Nanobody variants against a MazF protein from Methanosarcinaceae

The chemical problem at this site was to cover nonpolar side chains on β-strands while also accommodating the charged and polar groups around them. Burying a nonpolar surface is generally favorable, but burying a polar group costs energy unless a partner replaces the water it loses. The target was the transcriptional modulator of MazE/toxin, MazF, from Methanosarcinaceae, and the binder was a nanobody (VHH). Nothing was tested at the bench, so all structures and effects on binding are model predictions.

Target sequence: MVHKGNIVIIPFPFTDNNNTKLRPAIAVSDQMRQDVILCQVTFRKPADNCAVWFSDSDLSEGALRQGSWIRVNKIFTMDSSNILKIIGTVHIKKQKEIQDKLLKLFL

Starting nanobody: QVQLVESVGGLVQPGDSLRLSCAASGPNFDDYTIAWFRQVPGKEREFVSHIITERFLIYADSVEGRFTISRDSAKRTVYLQMNTLAPEDTAAYYCAAFRLSEYGGEYTLVPQSWGQGTLVTVSS

Predicted starting complex, target first:
Amino acid sequence: MVHKGNIVIIPFPFTDNNNTKLRPAIAVSDQMRQDVILCQVTFRKPADNCAVWFSDSDLSEGALRQGSWIRVNKIFTMDSSNILKIIGTVHIKKQKEIQDKLLKLFL
Amino acid sequence: QVQLVESVGGLVQPGDSLRLSCAASGPNFDDYTIAWFRQVPGKEREFVSHIITERFLIYADSVEGRFTISRDSAKRTVYLQMNTLAPEDTAAYYCAAFRLSEYGGEYTLVPQSWGQGTLVTVSS
Repeated sequence: MVHKGNIVIIPFPFTDNNNTKLRPAIAVSDQMRQDVILCQVTFRKPADNCAVWFSDSDLSEGALRQGSWIRVNKIFTMDSSNILKIIGTVHIKKQKEIQDKLLKLFL
Repeated sequence: QVQLVESVGGLVQPGDSLRLSCAASGPNFDDYTIAWFRQVPGKEREFVSHIITERFLIYADSVEGRFTISRDSAKRTVYLQMNTLAPEDTAAYYCAAFRLSEYGGEYTLVPQSWGQGTLVTVSS
């Protein structure tokens, strides 16, 4: 079951020699039956100002090799059965920061 | 490292069905995804199917619609249901365990171990 703050790996279909493109994302909602709301995670700093930085020190569970950016403006719903793996969880303090940034998009 | 054992294959007639299983032993079964490959002697190993998540399944064009891959995590086993078998399906079938790998922000699945293989023969 997926919860707010979980960092997940999702498959993204790609037709390159049997390879599947995989992407990190973060849950910004708890699971709602089979659905979860995710934001994109990227290694490179986005050009916009709609991202939250996080690093290994922001994790309550799991580990990261490198810090990354949570893009609160890249939000989407996904069926949780498409999630390959939960690789970590961010601390409550970082979850609050993400929520605040997301809310600002609508103010 | 996970160890994989395929079920005994068999000799069948064209049009028959056969189910192969791939049983995993060792730690962290849930960290692996399981694929099937096959090989005709003298030819390169050919991709058959890969179960990546419950809803993300990949099939080679040559088997799509006839073969079905499934996973039973409680039994630590992946199945390949092969329907409407034809002589061209004759091969040694191998299961392989793949693991998530990360490098430079890129996530991929990479093979970690292989089963011993099992022979499936479809007579003419």

Residues are numbered sequentially along each chain, not by an antibody scheme. All edits were made in the nanobody, and each variant was built from and compared with the baseline, meaning the best design up to that point.

1. The edit p.Asp31Arg reversed a charge in CDR1, where the aspartate formed a salt bridge with target Lys85. With it, the predicted complex was weaker. The variant could not be placed reliably on the target, so its contacts were unknown. A likely reason was that an attraction to Lys85 had become a repulsion between two positive groups. Asp31 was kept.

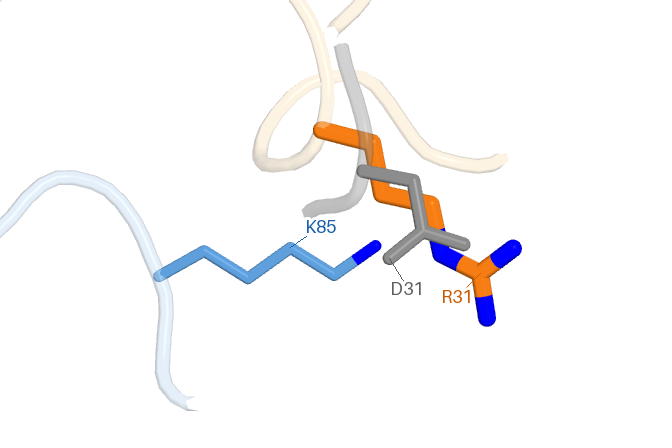
Close-up of p.Asp31Arg with target Lys85, showing the old side chain in gray, the new one in orange and the target in blue. Only one of the repeated predictions is pictured each time, with dashes for its possible hydrogen bonds; the text follows the consensus of the predictions, so the two can differ.

2. In CDR2, p.Thr53Asp replaced a threonine that lay against target Pro11, Asn82 and Leu84 and hydrogen-bonded to the backbone of Ser81. When it was introduced into the baseline, predicted binding was greatly weakened. No dependable binding arrangement emerged. Threonine offers both a methyl group and a hydrogen-bond donor, whereas aspartate offers neither and would probably be costly to bury beside proline and leucine. The edit was dropped.

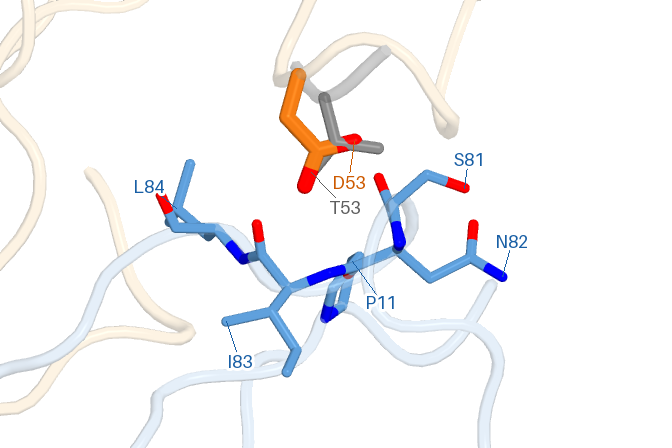
The p.Thr53Asp variant laid onto the earlier design's pose, with target Pro11, Ser81, Asn82, Ile83 and Leu84.

3. The edit p.Arg55Lys changed a CDR2 arginine that rested against target Asp79 and Asn82 and formed a salt bridge with Asp79. In the predictions, the binder bearing it performed much like the baseline. Lysine kept the salt bridge, though not the other close contacts, suggesting that the positive charge mattered more than the shape of the group carrying it. Arg55 stayed.

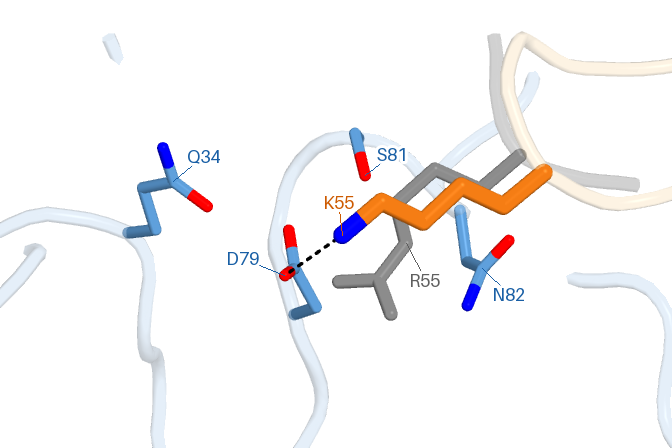
Close-up of p.Arg55Lys with target Gln34, Asp79, Ser81 and Asn82.

4. The edit p.Ile52Thr put a smaller, more polar residue in place of a CDR2 isoleucine that contacted target Thr20. Against the target, this variant was predicted to perform far worse than the baseline. Its position on the target was uncertain. Both residues branch at the β-carbon, so the loss may have come from placing a hydroxyl where nonpolar surface was needed, either at the interface or in support of the loop. Ile52 was retained.

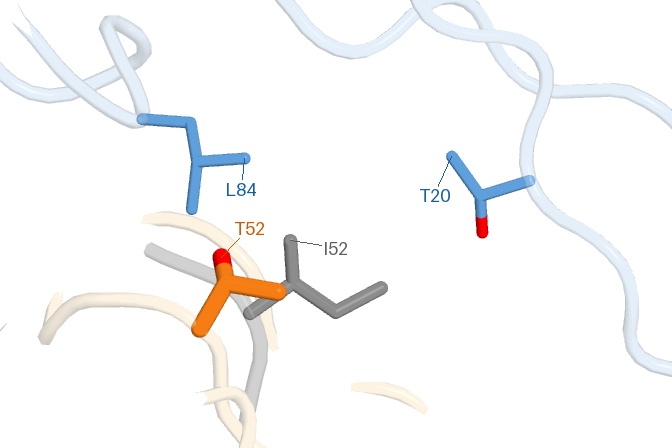
The p.Ile52Thr variant laid onto the earlier design's pose, with target Thr20 and Leu84.

5. This variant combined p.Asp31Ala in CDR1 with p.Tyr107Val and p.Thr108Asp in CDR3. Asp31 paired with target Lys85, Tyr107 covered target Ile9, Leu22 and Pro24, and Thr108 only grazed Leu22. With all three edits, the modelled complex was much weaker. No reliable geometry was obtained. Losing a salt bridge, shrinking an aromatic side chain and adding a negative charge could each have contributed, and their effects could not be separated here. None was carried forward.

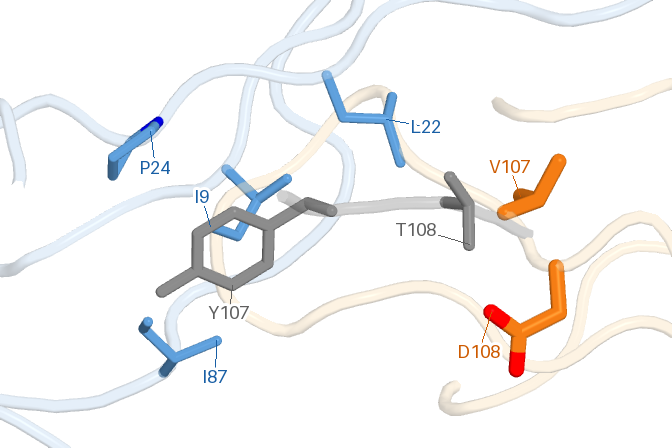
The variant carrying p.Tyr107Val and p.Thr108Asp laid onto the earlier design's pose, with target Ile9, Leu22, Pro24 and Ile87.

6. The edit p.Glu102Asp shortened a CDR3 side chain that formed a salt bridge with target Arg65. Introducing it into the baseline sharply weakened predicted binding. The model did not settle on a convincing complex. Because the charge was unchanged, the shorter side chain may have been unable to reach Arg65 from this loop conformation. Glu102 remained in the baseline.

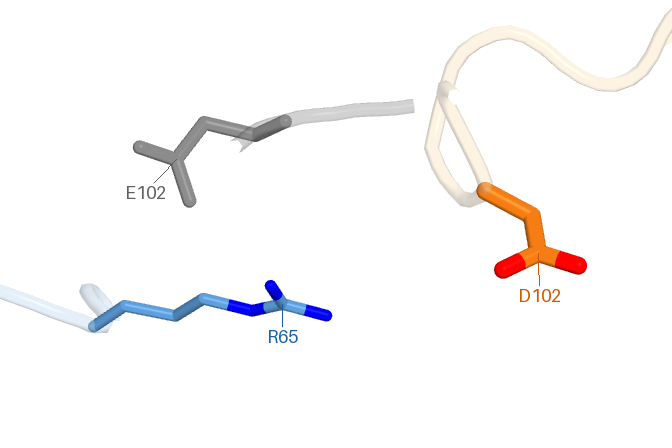
The p.Glu102Asp variant laid onto the earlier design's pose, with target Arg65.

7. The edit p.Thr108Lys placed a long, positive side chain at a CDR3 position that had only marginal contact with target Leu22. The binder bearing it was predicted to outperform the baseline. Lysine likewise only brushed Leu22, so the contacts did not explain the gain. An effect on loop conformation or overall charge was possible. This variant became the baseline.

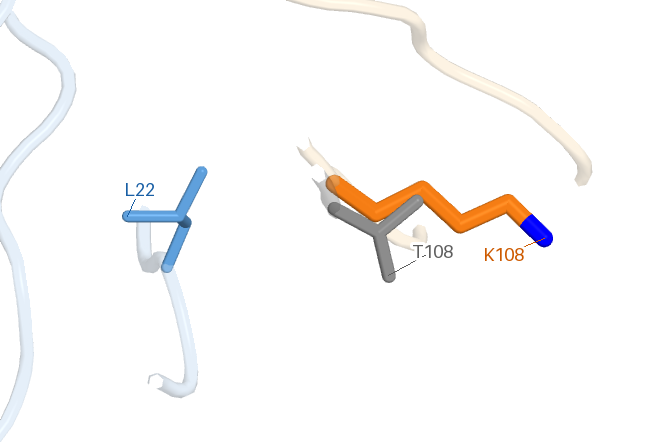
Close-up of p.Thr108Lys with target Leu22.

8. The edit p.Glu102Asn replaced the CDR3 glutamate with a shorter, neutral amide. In the current baseline, Glu102 lay against target Arg65 and held it through a salt bridge and a backbone hydrogen bond. Against the target, the variant performed far worse in the predictions. It had no trustworthy bound arrangement. As with aspartate, losing the reach to Arg65 was a plausible cause in this version of the nanobody, and here the charge was lost too. The edit was not adopted.

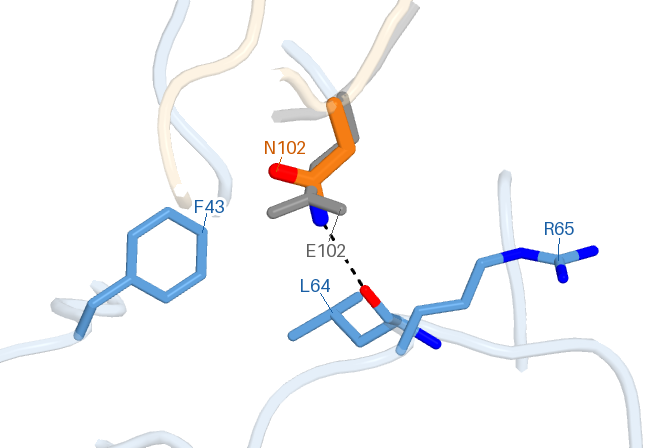
Close-up of p.Glu102Asn with target Phe43, Leu64 and Arg65.

9. In CDR2, p.Phe56Thr exchanged an aromatic ring that contacted target Pro11 and Thr20 for a small hydroxyl-bearing side chain. With this edit, the predicted complex was much tighter. Thr56 kept the contact with Pro11, gave up the one with Thr20 and gained a hydrogen bond to target Asn82. Threonine probably suited this mixed surface by serving both a nonpolar and a polar neighbor, and removing the ring may have let the loop seat better. The edit joined Lys108 in the baseline.

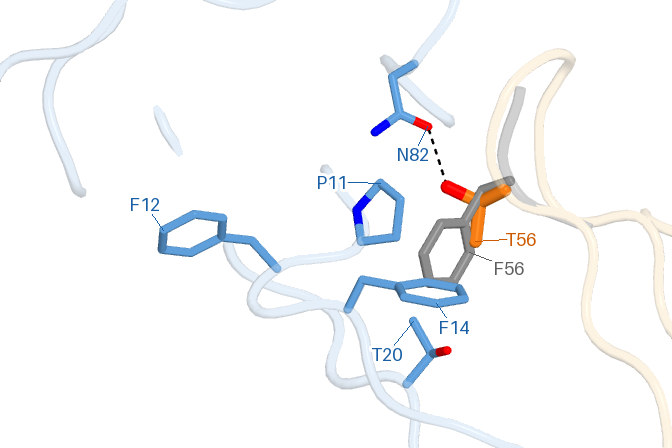
Close-up of p.Phe56Thr with target Pro11, Phe12, Phe14, Thr20 and Asn82.

10. The edit p.Gly105Lys added a long, charged side chain to a CDR3 glycine that lightly touched target Phe43 and Gln66. When it was introduced into the baseline, computed binding was severely weakened. The variant could not be positioned with confidence. Glycine permits backbone angles that other residues disfavor, and the loop may have needed that freedom while its other residues stayed as they were. The baseline was unchanged.

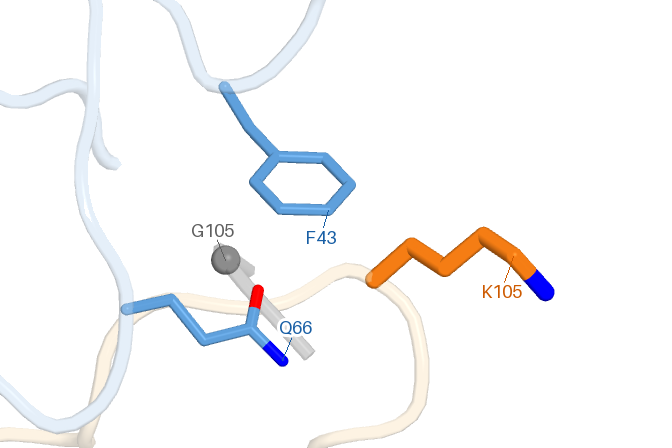
The p.Gly105Lys variant laid onto the earlier design's pose, with target Phe43 and Gln66.

11. The edit p.Ile52Val trimmed one carbon from the CDR2 isoleucine, which now made only slight contact with target Thr20 and Leu84. The binder bearing it was predicted to perform like the baseline. Val52 skimmed the same residues and also Pro11. Valine is about the size of threonine, so the earlier loss was more likely due to polarity than to size, although the baselines differed. Ile52 was left in place.

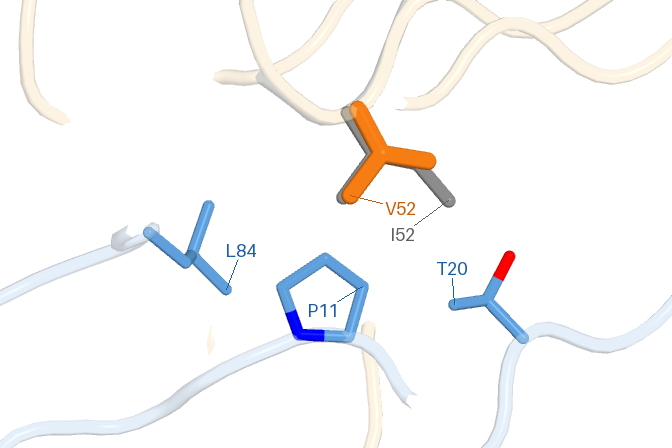
Close-up of p.Ile52Val with target Pro11, Thr20 and Leu84.

12. The edit p.Gly105Gln put a neutral, polar side chain on the CDR3 glycine at the fringe of target Phe43 and Gln66. Against the target, this variant was expected to perform far worse than the baseline. No well-defined complex was found. Since neutral glutamine and charged lysine both fared badly as single edits, bulk or lost flexibility seemed a likelier cause than charge. The edit was discarded.

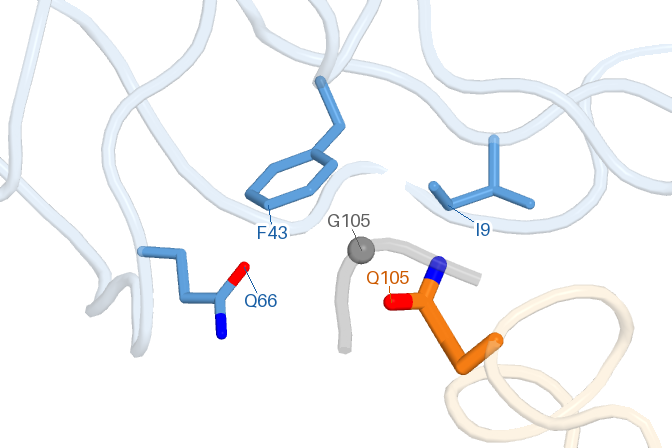
The p.Gly105Gln variant laid onto the earlier design's pose, with target Ile9, Phe43 and Gln66.

13. This variant combined p.Glu54Ala in CDR2 with p.Glu102Asn and p.Gly105Lys in CDR3. Glu54 rested against target Ser81, Glu102 now lay against target Arg65 without the salt bridge, and Gly105 grazed target Phe43 and Gln66. With the three edits, the predicted complex was about as tight as before. Ala54 made only faint contact with Ser81, Asn102 had no persistent partner, and Lys105 settled against Phe43. Both CDR3 edits had been very damaging alone, so their effects evidently depended on context. They may have compensated for each other, but Ala54 was also present, and Asn102 had been tried alone only before Thr56 was adopted. The combination was not carried forward.

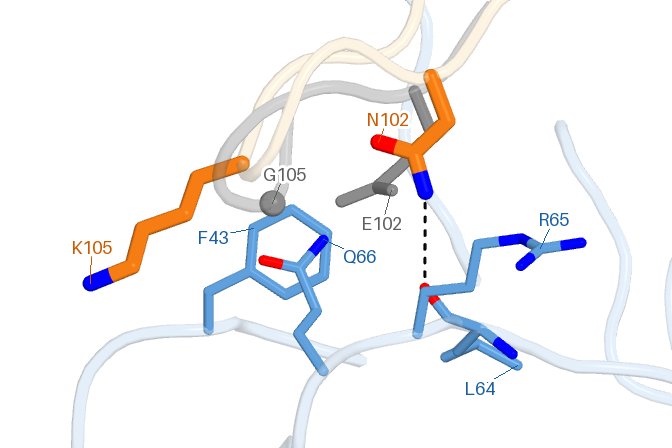
Close-up of p.Glu102Asn and p.Gly105Lys with target Phe43, Leu64, Arg65 and Gln66.

14. The edit p.Tyr107Gln removed the CDR3 ring that, in this baseline, covered target Ile9, Pro24 and Ile87. Introducing it greatly weakened predicted binding. The model gave no reliable placement. A flexible, polar amide was probably a poor substitute for a broad ring on this nonpolar strand surface. Tyr107 was kept.

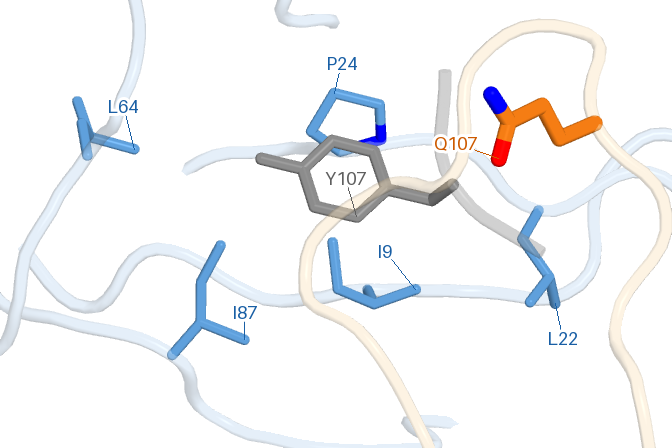
The p.Tyr107Gln variant laid onto the earlier design's pose, with target Ile9, Leu22, Pro24, Leu64 and Ile87.

15. The edit p.Tyr107Val, this time alone, put a small nonpolar residue in place of the same tyrosine over target Ile9, Pro24 and Ile87. The binder bearing it fell far short of the baseline in the predictions. Its bound geometry was also unresolved. Taken with the glutamine result, this suggested that the patch needed the size and flat face of the ring, and that nonpolar character alone was not enough. The baseline stood.

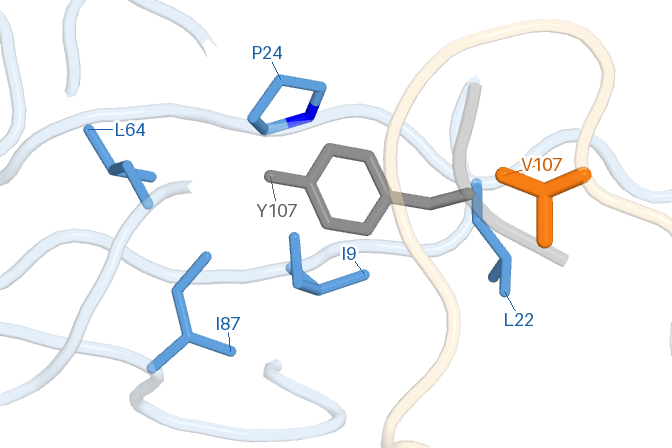
The p.Tyr107Val variant laid onto the earlier design's pose, with target Ile9, Leu22, Pro24, Leu64 and Ile87.

16. This variant combined p.Glu102Asn, p.Tyr103Asp and p.Gly105Lys, all in CDR3. Glu102 lay against target Arg65, Tyr103 had no lasting target contact, and Gly105 was just within reach of target Phe43 and Gln66. Against the target, the variant was predicted to perform better than the baseline. Asn102 contacted Arg65, made a backbone hydrogen bond to it and hydrogen-bonded to Gln66. The unedited Gly104 gained a backbone hydrogen bond to Gln66. Asp103 only brushed Arg65, and Lys105 stayed at the edge of Phe43 and Gln66. The loop appeared to have adjusted as a unit, perhaps helped by a negative charge near Arg65. No single edit could be credited, since variant 13 differed at both positions 54 and 103. All three were adopted.

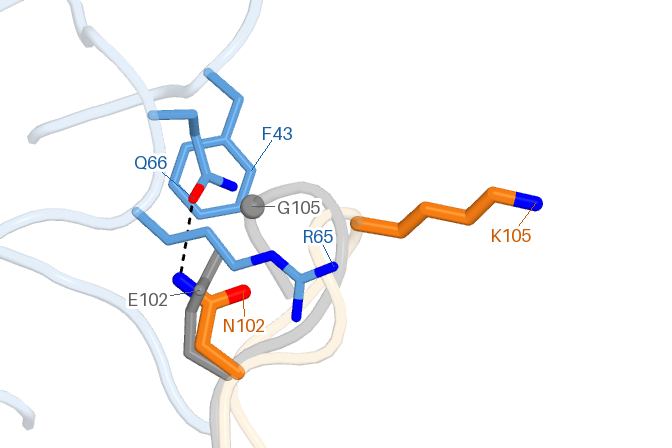
Close-up of p.Glu102Asn and p.Gly105Lys with target Phe43, Arg65 and Gln66.

Variant 16 was the best design overall, carrying p.Phe56Thr, p.Glu102Asn, p.Tyr103Asp, p.Gly105Lys and p.Thr108Lys. It was predicted to bind far better than the starting nanobody, and its interface was modelled with confidence.

Final nanobody: QVQLVESVGGLVQPGDSLRLSCAASGPNFDDYTIAWFRQVPGKEREFVSHIITERTLIYADSVEGRFTISRDSAKRTVYLQMNTLAPEDTAAYYCAAFRLSNDGKEYKLVPQSWGQGTLVTVSS

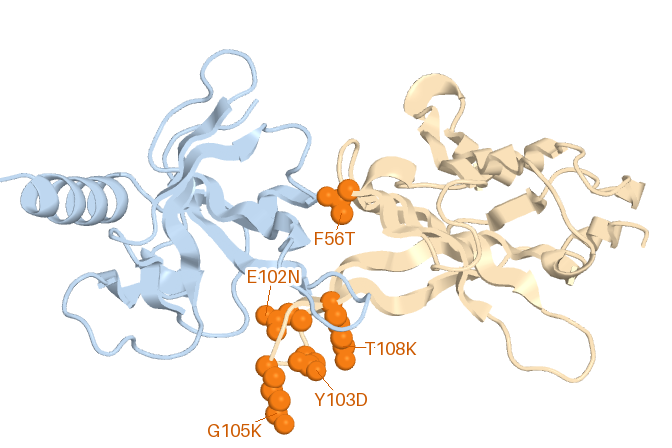
The whole final complex, with the target in pale blue, the binder in pale orange and the side chains that differ from the start as orange spheres.

The predictions favored an interface carried by CDR2 and CDR3. In CDR2, they favored threonines at 53 and 56, each combining contact with target Pro11 and a hydrogen bond to target Asn82. They also suggested a positive residue at 55 facing target Asp79 and a nonpolar one at 52. In CDR3, they favored a large aromatic residue at 107, where tyrosine finally covered target Ile9, Pro24, Phe43 and Ile87. Binder Leu100 and Leu109, neither of which was varied, extended the nonpolar contact at target Ile9 and Leu22. The target's Arg65 and Gln66 loop was best met by hydrogen bonds from binder Asn102 and Gly104, with Asp103 and Lys105 alongside. Lysine was preferred at 108 for reasons the contacts did not reveal.

The predictions disfavored arginine at 31 opposite target Lys85, aspartate at 53, a polar residue at 52, the bulky phenylalanine at 56 and smaller side chains at 107. They also disfavored changing Glu102 or Gly105 in isolation, as replacements there were tolerated or helpful only in combination.